# An antibody interface on a bacterial (2Fe-2S)-binding protein

A tryptophan in a surface loop marks this site on a bacterial (2Fe-2S)-binding protein. Around it lie histidines, small hydrophobic residues and several acidic side chains. The binder is an antibody Fv. All structures and binding effects described here are inferred by computation, not observed.

Target sequence: MTFQRACSLAEVPTDEALGVNIGAYGVAVARDGDEVFAIQDLCSHAAVALSEGEVADCTVECWLHGSRFDLRTGKPTGLPATEPVATFPVEVRDTPDGPDVYVDTTTTLNGVTPS

Starting design: VH: QVQLPESGPRLVKPSETLSLTCSVSGESVLEYYVQWTWIRQHPGKGLEWIGNIFKAETTSYSPSLKTRLTISIDTSKNQFYLRLNSATAADTAVYYCARTRYGGRRKSLGNIGTVVWGQGTTVTVSS VL: DIVMTQSPLSLPVTPGEPASISCRSSQSLLNSRGISLLDWYLQKPGQSPQLLIYLGSYRVSGVPDRFSGSGSGTYFTLKISRVEAEDVGVYYCMQFFQTPYTFGQGTKVEIK

Folding the sequences together gives this model.
Amino acid sequence: MTFQRACSLAEVPTDEALGVNIGAYGVAVARDGDEVFAIQDLCSHAAVALSEGEVADCTVECWLHGSRFDLRTGKPTGLPATEPVATFPVEVRDTPDGPDVYVDTTTTLNGVTPS
Amino acid sequence: QVQLPESGPRLVKPSETLSLTCSVSGESVLEYYVQWTWIRQHPGKGLEWIGNIFKAETTSYSPSLKTRLTISIDTSKNQFYLRLNSATAADTAVYYCARTRYGGRRKSLGNIGTVVWGQGTTVTVSS
Amino acid sequence: DIVMTQSPLSLPVTPGEPASISCRSSQSLLNSRGISLLDWYLQKPGQSPQLLIYLGSYRVSGVPDRFSGSGSGTYFTLKISRVEAEDVGVYYCMQFFQTPYTFGQGTKVEIK
Repeated sequence: MTFQRACSLAEVPTDEALGVNIGAYGVAVARDGDEVFAIQDLCSHAAVALSEGEVADCTVECWLHGSRFDLRTGKPTGLPATEPVATFPVEVRDTPDGPDVYVDTTTTLNGVTPS
Repeated sequence: QVQLPESGPRLVKPSETLSLTCSVSGESVLEYYVQWTWIRQHPGKGLEWIGNIFKAETTSYSPSLKTRLTISIDTSKNQFYLRLNSATAADTAVYYCARTRYGGRRKSLGNIGTVVWGQGTTVTVSS
Repeated sequence: DIVMTQSPLSLPVTPGEPASISCRSSQSLLNSRGISLLDWYLQKPGQSPQLLIYLGSYRVSGVPDRFSGSGSGTYFTLKISRVEAEDVGVYYCMQFFQTPYTFGQGTKVEIK
């Protein structure tokens, strides 16, 4: 496990994701209420950033063709995407300047090879 | 900057495999948010999208070619490939490789308007 | 398959005059964000195609401002406000809303 700081929690919007780079990977950091999620930023259907899309109902939208991905499982909720995206472990850590989000891109929660 | 010379045999016999290479320079073939694309142009006709690949293994193929088509990446050579089995005269065309970058309207990591095409290579399928 | 229909197919022009090319799709190209997934390309004589306009109306960096794209959904227009000799070639629209991605037949612009 190798957690790296992705962003401050305050930076994460409620209606879209925040895109960050962690090593070789783009990561979409999203929240749904008090829960924080990290998934691969690359859509499984086209080379598009999921962090550019809308977050609602614990899903994120790929803006290009409208696929949505479940933030917990990484599974697409409908067409045109048919393959899941990687989900990553997340920790929220307190700091003197407020909570920060840490992400581990060396492992996945759903067993999908990150891309 | 990014250059995409195509290479391969200029003449392919019917029923044989059409094989082309796109050599990518100026950027990694694994560049994030980039799709690598094959397009062809038939003699005296318009353009036809063949398919694309990104992140080494994610492919999308034209349905009319799908059963004969393989697009692949070799990261060690920084190349991507087109294989089209069972060639016929209908496969005679100029073949282009292309680099496509998509981004969103906000917070894009790339520029949608950055599409680069190779110079094209003519392939004739004839006995 | 989405059919892309261009008009006219041949467009002889006098330098300095405007030119207009239309492109119709057999179905809407609007995604859920209200963005039309339509590009315009120019293929100059002896060259590979080059992107001019993306997403219906956005000009690629370095493309002169005499080129403009408009339209939405199923009907799109490329305009050249004042044609120059370097603008000759074949213009194509392309949809990437749904596979297979498809091109229009092309519009050949030439100096008369």

Binder residues carry the prefix H: (heavy chain) or L: (light chain), and target residues carry none. Numbering is sequential along each chain rather than by an antibody scheme. Each candidate is built on and compared with the baseline, the best design so far.

## CDR-H3 and the edge of the site

The first candidate, H:G103M/H:R105Y, replaces a glycine without steady contact and an arginine that grazes E52. It is likely on par with the baseline and is not kept. The methionine only brushes E52 and the tyrosine finds no lasting partner, so the added bulk seems to contribute little.

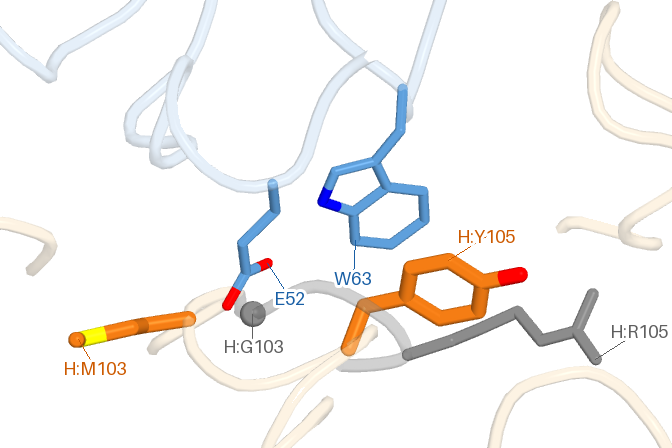
H:G103M/H:R105Y near E52 and W63, with old side chains in gray, new ones in orange and target residues in blue. The close-ups each come from a single predicted structure, whose polar contacts are dashed; some don't hold up in repeat predictions, and the text doesn't count them.

H:G104R/L:N31H alters a glycine skimming E52 and W63 and an asparagine hydrogen-bonded to the backbone of W63 and L64. Predicted affinity declines. The arginine bonds to the E52 backbone and meets W63, while the histidine lies against W63, L64 and H65. Losing the L64 bond, and one from H:Q35 to A47, may outweigh these gains.

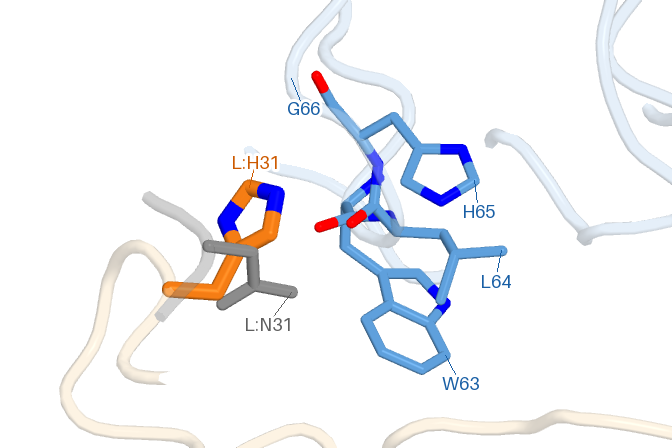
L:N31H beside W63, L64 and H65.

## The CDR-H1 tyrosines

H:Y32F/H:Y33K changes neighboring tyrosines. H:Y32 rests against Y25, G26, L42 and S115, bonding to the backbone of G26 and S115; H:Y33 bonds to D41 and covers D41, L42, V48 and A49. Binding should weaken greatly. The phenylalanine retains only L42, and the lysine meets A47 without pairing with D41. Tyrosine's combination of ring and hydroxyl probably matters here.

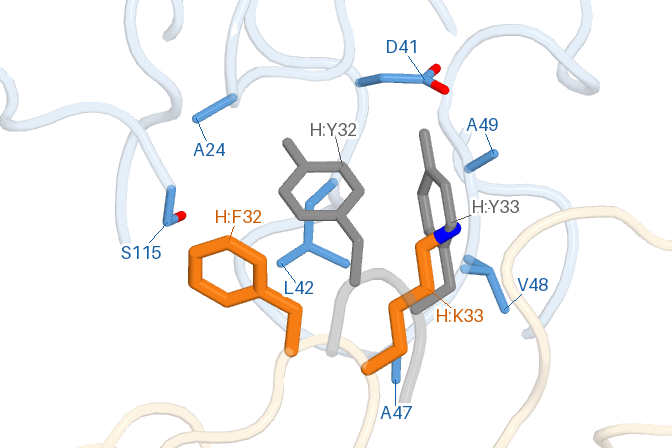
H:Y32F/H:Y33K among D41, L42, A47 and S115.

H:Y32S/L:N31W removes the ring lying on Y25 and L42 and the amide bonded to W63 and L64. The pair severely compromises predicted affinity. The complex cannot be modelled with confidence, so contacts offer no explanation, and either change could be responsible.

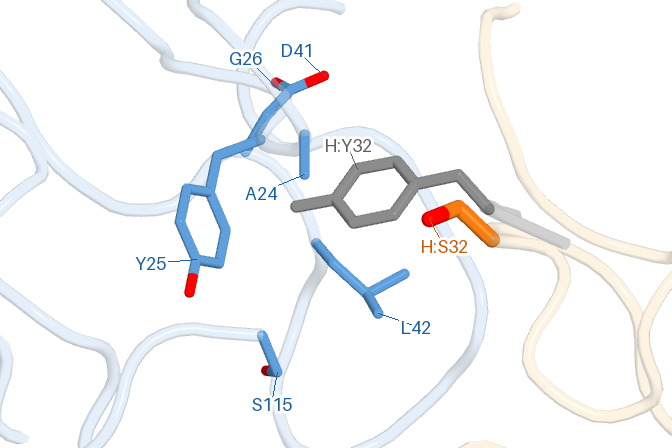
H:Y32S with Y25, G26, L42 and S115.

H:Y33N/H:R106Y replaces the tyrosine at D41 and an arginine whose backbone bonds to E52. The modelled interaction is weakened. The new tyrosine meets W63, but the asparagine, apparently too short for D41, merely grazes A47. H:Y32 also loses its hydrogen bonds, suggesting that the neighboring tyrosines support each other.

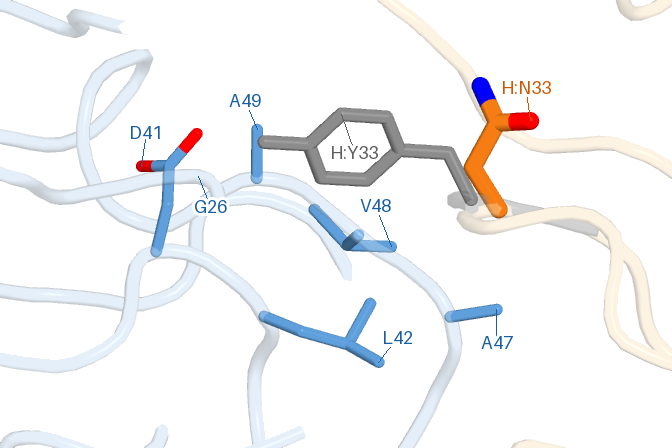
H:Y33N near D41, L42 and A47.

## Around W63 and E61

H:Y102F/H:G104L changes a tyrosine against V48 and L64 and the glycine near E52 and W63. Predicted binding is about the same, and the baseline stays. The phenylalanine keeps both hydrophobic partners, so the hydroxyl appears dispensable. Both new residues reach W63, perhaps offsetting its lost contact with L:I35.

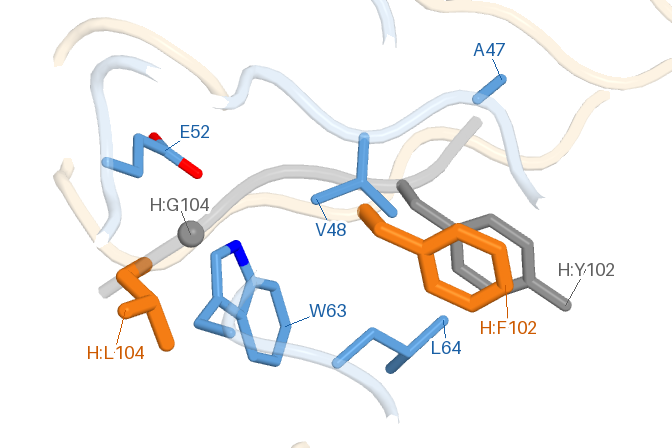
H:Y102F/H:G104L with V48, E52, W63 and L64.

L:R33Y/L:T99E replaces an arginine lying on W63 and a threonine with no steady partner. The candidate is likely a better binder and becomes the baseline. The tyrosine retains W63, lies along E61, and hydrogen-bonds to E61 and the E54 backbone. The glutamate bonds to H45. Either set of new polar contacts could account for the gain.

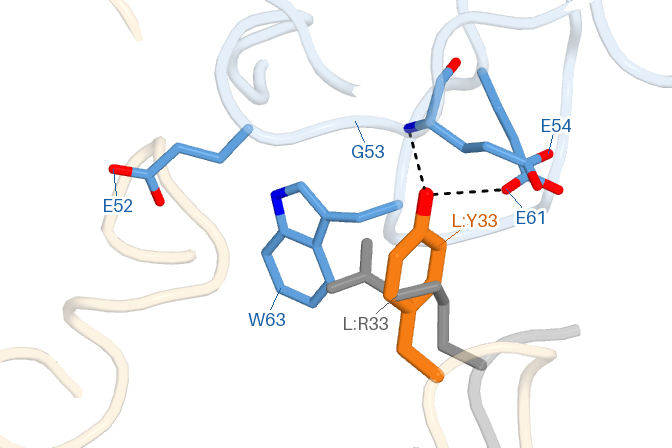
L:R33Y beside E54, E61 and W63.

L:Y33S/L:Y101R removes that new tyrosine and another that brushes H45 and H65. Computed affinity falls steeply. The serine hardly reaches E61 or W63, and the arginine makes no stable contact. A hydroxyl without the ring's reach seems insufficient at L:33, although the second change may share the cost.

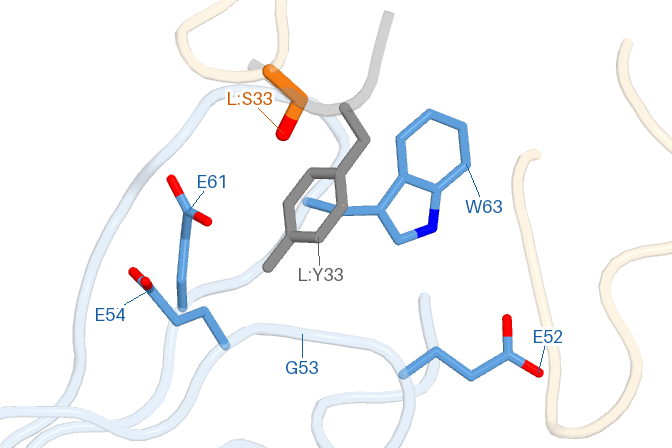
L:Y33S near E54, E61 and W63.

## The stretch from D41 to E52

H:F54L/H:G104F alters a phenylalanine spanning L42, H45, A46 and A47 and a glycine now bonded, backbone to backbone, with A49. Binding should weaken. The leucine covers only the alanines, the new phenylalanine just skims A49 and W63, and H:Y102 loses V48 and L64. Reduced hydrophobic coverage is a plausible cause.

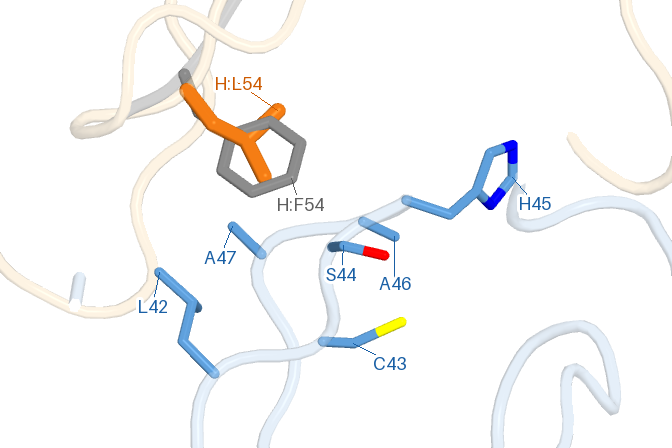
H:F54L against L42, H45, A46 and A47.

In H:Q35Y/H:R105Q, the original glutamine bonds to the A47 backbone. The arginine, in this baseline, touches G19 and E52, bonds to S51 and forms a salt bridge with D41. The changes compromise predicted affinity. The tyrosine keeps the A47 bond and adds A46, but the new glutamine retains only E52. The missing salt bridge may contribute, as may H:Y102 losing its partners.

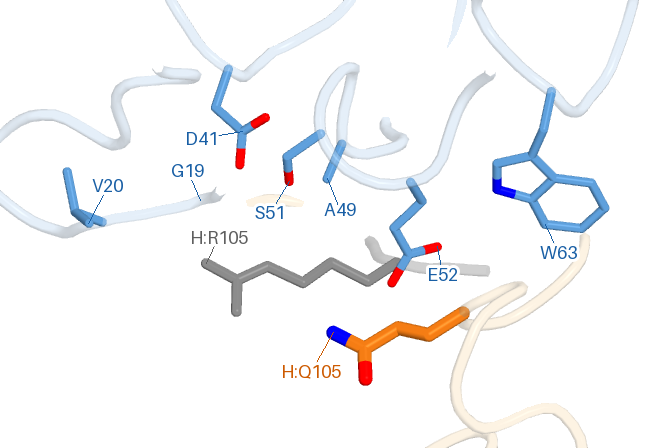
H:R105Q with G19, D41, S51 and E52.

H:G103S/L:F97R replaces a glycine lacking steady contact and a phenylalanine grazing H65. The modelled interaction is strengthened, and both changes enter the baseline. The serine bonds to the A49 backbone, which the earlier methionine did not, suggesting that a small polar group suits this position. The arginine bonds to H65 through its own backbone, leaving its side chain's role uncertain.

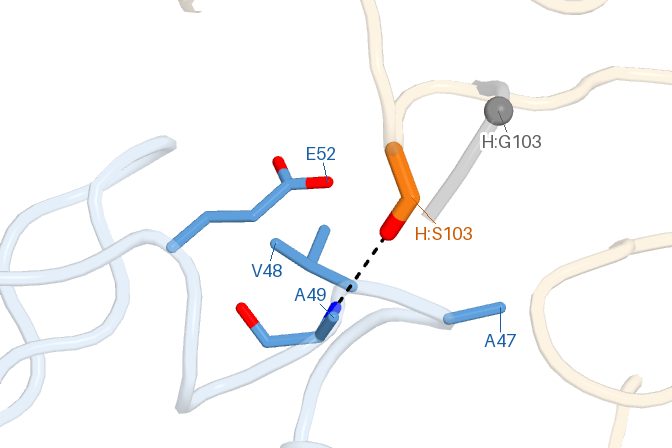
H:G103S beside V48, A49 and E52.

H:Y102I/H:G104F changes the tyrosine on V48 and L64 and the glycine, whose backbone now bonds to E52. Predicted binding is weaker. Yet those contacts persist, and both new side chains touch W63, so the contacts do not explain the decline.

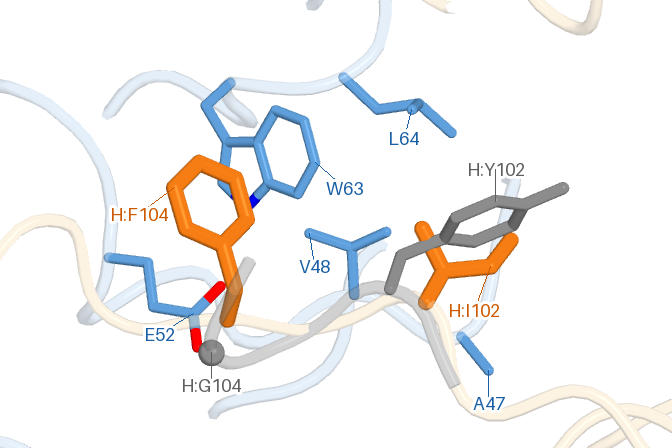
H:Y102I/H:G104F with V48, E52, W63 and L64.

H:Y33R/L:F96A replaces the tyrosine at D41, L42 and A49 and a phenylalanine that contacts L64 and bonds through its backbone to H65. The candidate is likely a much poorer binder. The arginine keeps A49 but pairs with E52 instead of D41; the alanine keeps the backbone bond but loses L64. A salt bridge seems unable to compensate for the missing rings.

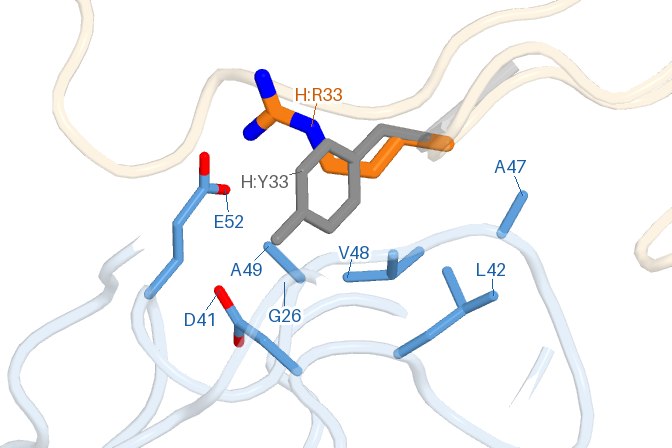
H:Y33R among D41, L42, A49 and E52.

## The histidines and their surroundings

H:Y32L/H:S60H changes the tyrosine bonded to G26 and S115 and a serine at the fringe of H45. Predicted affinity declines. The histidine meets H45 and bonds to its backbone, but the leucine only skims A24, G26 and S115. Like phenylalanine, it cannot reproduce the tyrosine's hydrogen bonds, which probably contributes to the loss.

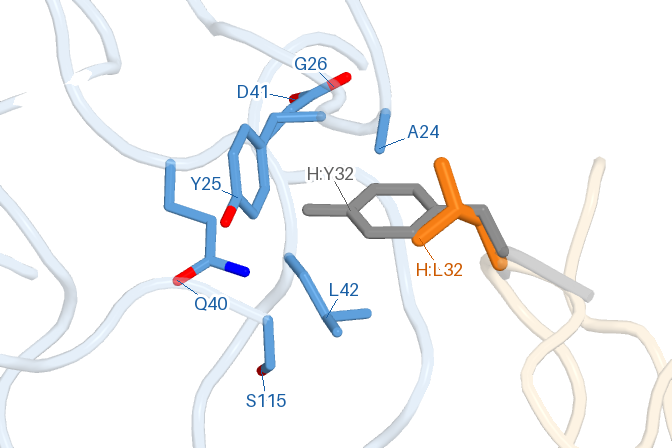
H:Y32L near A24, G26 and S115.

H:V34I/L:Y101Q alters a valine brushing A47 and a tyrosine now resting against H65. Binding should weaken. The isoleucine behaves much like the valine, whereas the glutamine loses H65, making the missing ring the likelier cause.

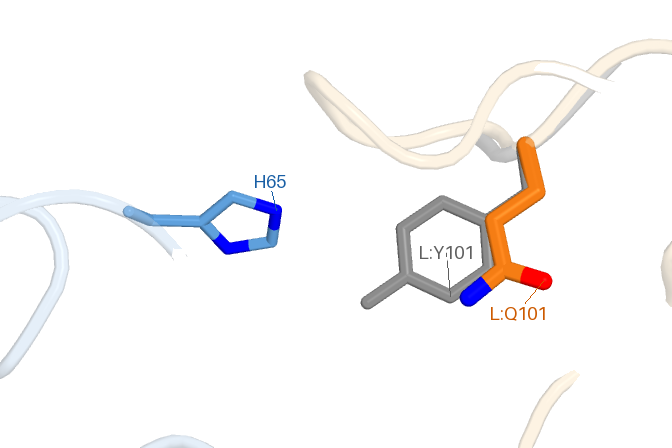
L:Y101Q beside H65.

H:F54H/L:E99K replaces the phenylalanine spanning L42 and H45 to A47 and the glutamate bonded to H45. The pair sharply lowers predicted affinity. The new histidine loses H45, while the lysine touches it and bonds to its backbone. A more polar ring may suit this largely hydrophobic patch poorly, and H45 may prefer an acidic partner.

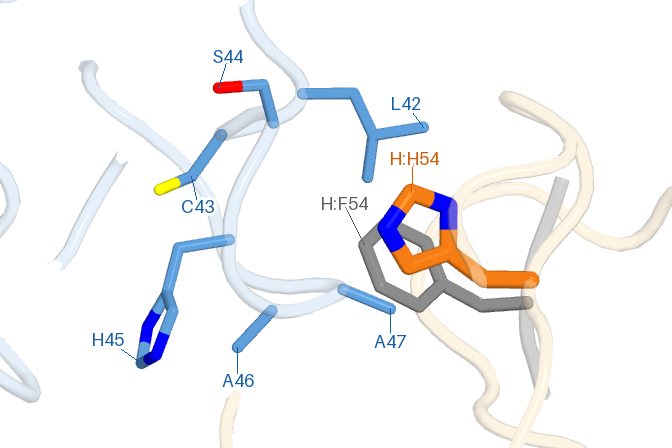
H:F54H against L42, H45, A46 and A47.

H:S103W/H:R106L changes the serine bonded to A49 and an arginine that now touches W63 and bonds to the E52 backbone. The modelled interaction is greatly weakened. The leucine keeps W63 and bonds to E52 through its own backbone. The tryptophan forfeits the A49 bond and only grazes V48, A49 and L64, so its bulk apparently brings little in return.

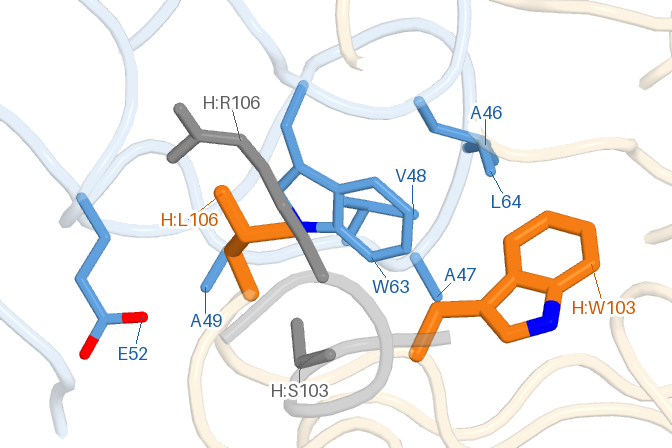
H:S103W/H:R106L with V48, A49, E52 and W63.

## What the target asks of a binder

The best design carries H:G103S/L:R33Y/L:F97R/L:T99E. It is predicted to bind better than the starting design, with a confidently modelled interface.

Final design: VH: QVQLPESGPRLVKPSETLSLTCSVSGESVLEYYVQWTWIRQHPGKGLEWIGNIFKAETTSYSPSLKTRLTISIDTSKNQFYLRLNSATAADTAVYYCARTRYSGRRKSLGNIGTVVWGQGTTVTVSS VL: DIVMTQSPLSLPVTPGEPASISCRSSQSLLNSYGISLLDWYLQKPGQSPQLLIYLGSYRVSGVPDRFSGSGSGTYFTLKISRVEAEDVGVYYCMQFRQEPYTFGQGTKVEIK

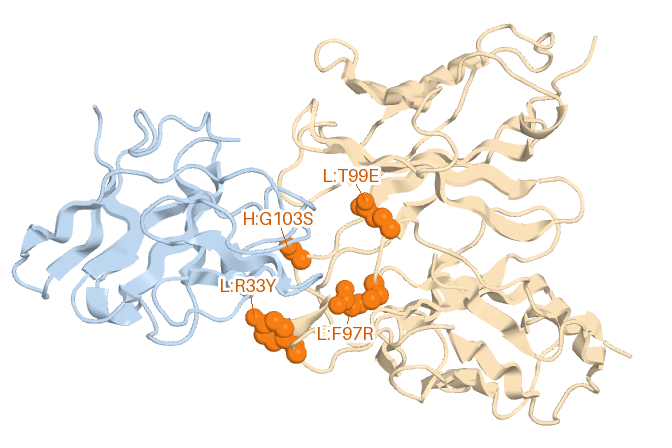
The whole final complex, with the target pale blue, the binder pale orange and side chains that differ from the start as orange spheres.

Because the changes come in pairs, preferences at single positions remain inferences. The predictions favor tyrosines where a ring and a hydrogen bond serve together: H:32 at G26 and S115, H:33 at D41 and L42, and L:33 at E54, E61 and W63. They also favor aromatic cover from H:F54 over L42 to A47, from tyrosine or phenylalanine at H:102 over V48 and L64, from L:F96 at L64 and from L:Y101 at H65.

Between these rings, the favored polar partners are H:S103 for A49, H:Q35 for A47, L:N31 for W63 and L:E99 for H45, with L:R97 reaching H65 through its backbone. The predictions argue against shrinking the rings, adding bulk at H:103 or H:104 merely to gain contact, or trading a well-placed tyrosine for a positive charge because the target is acidic.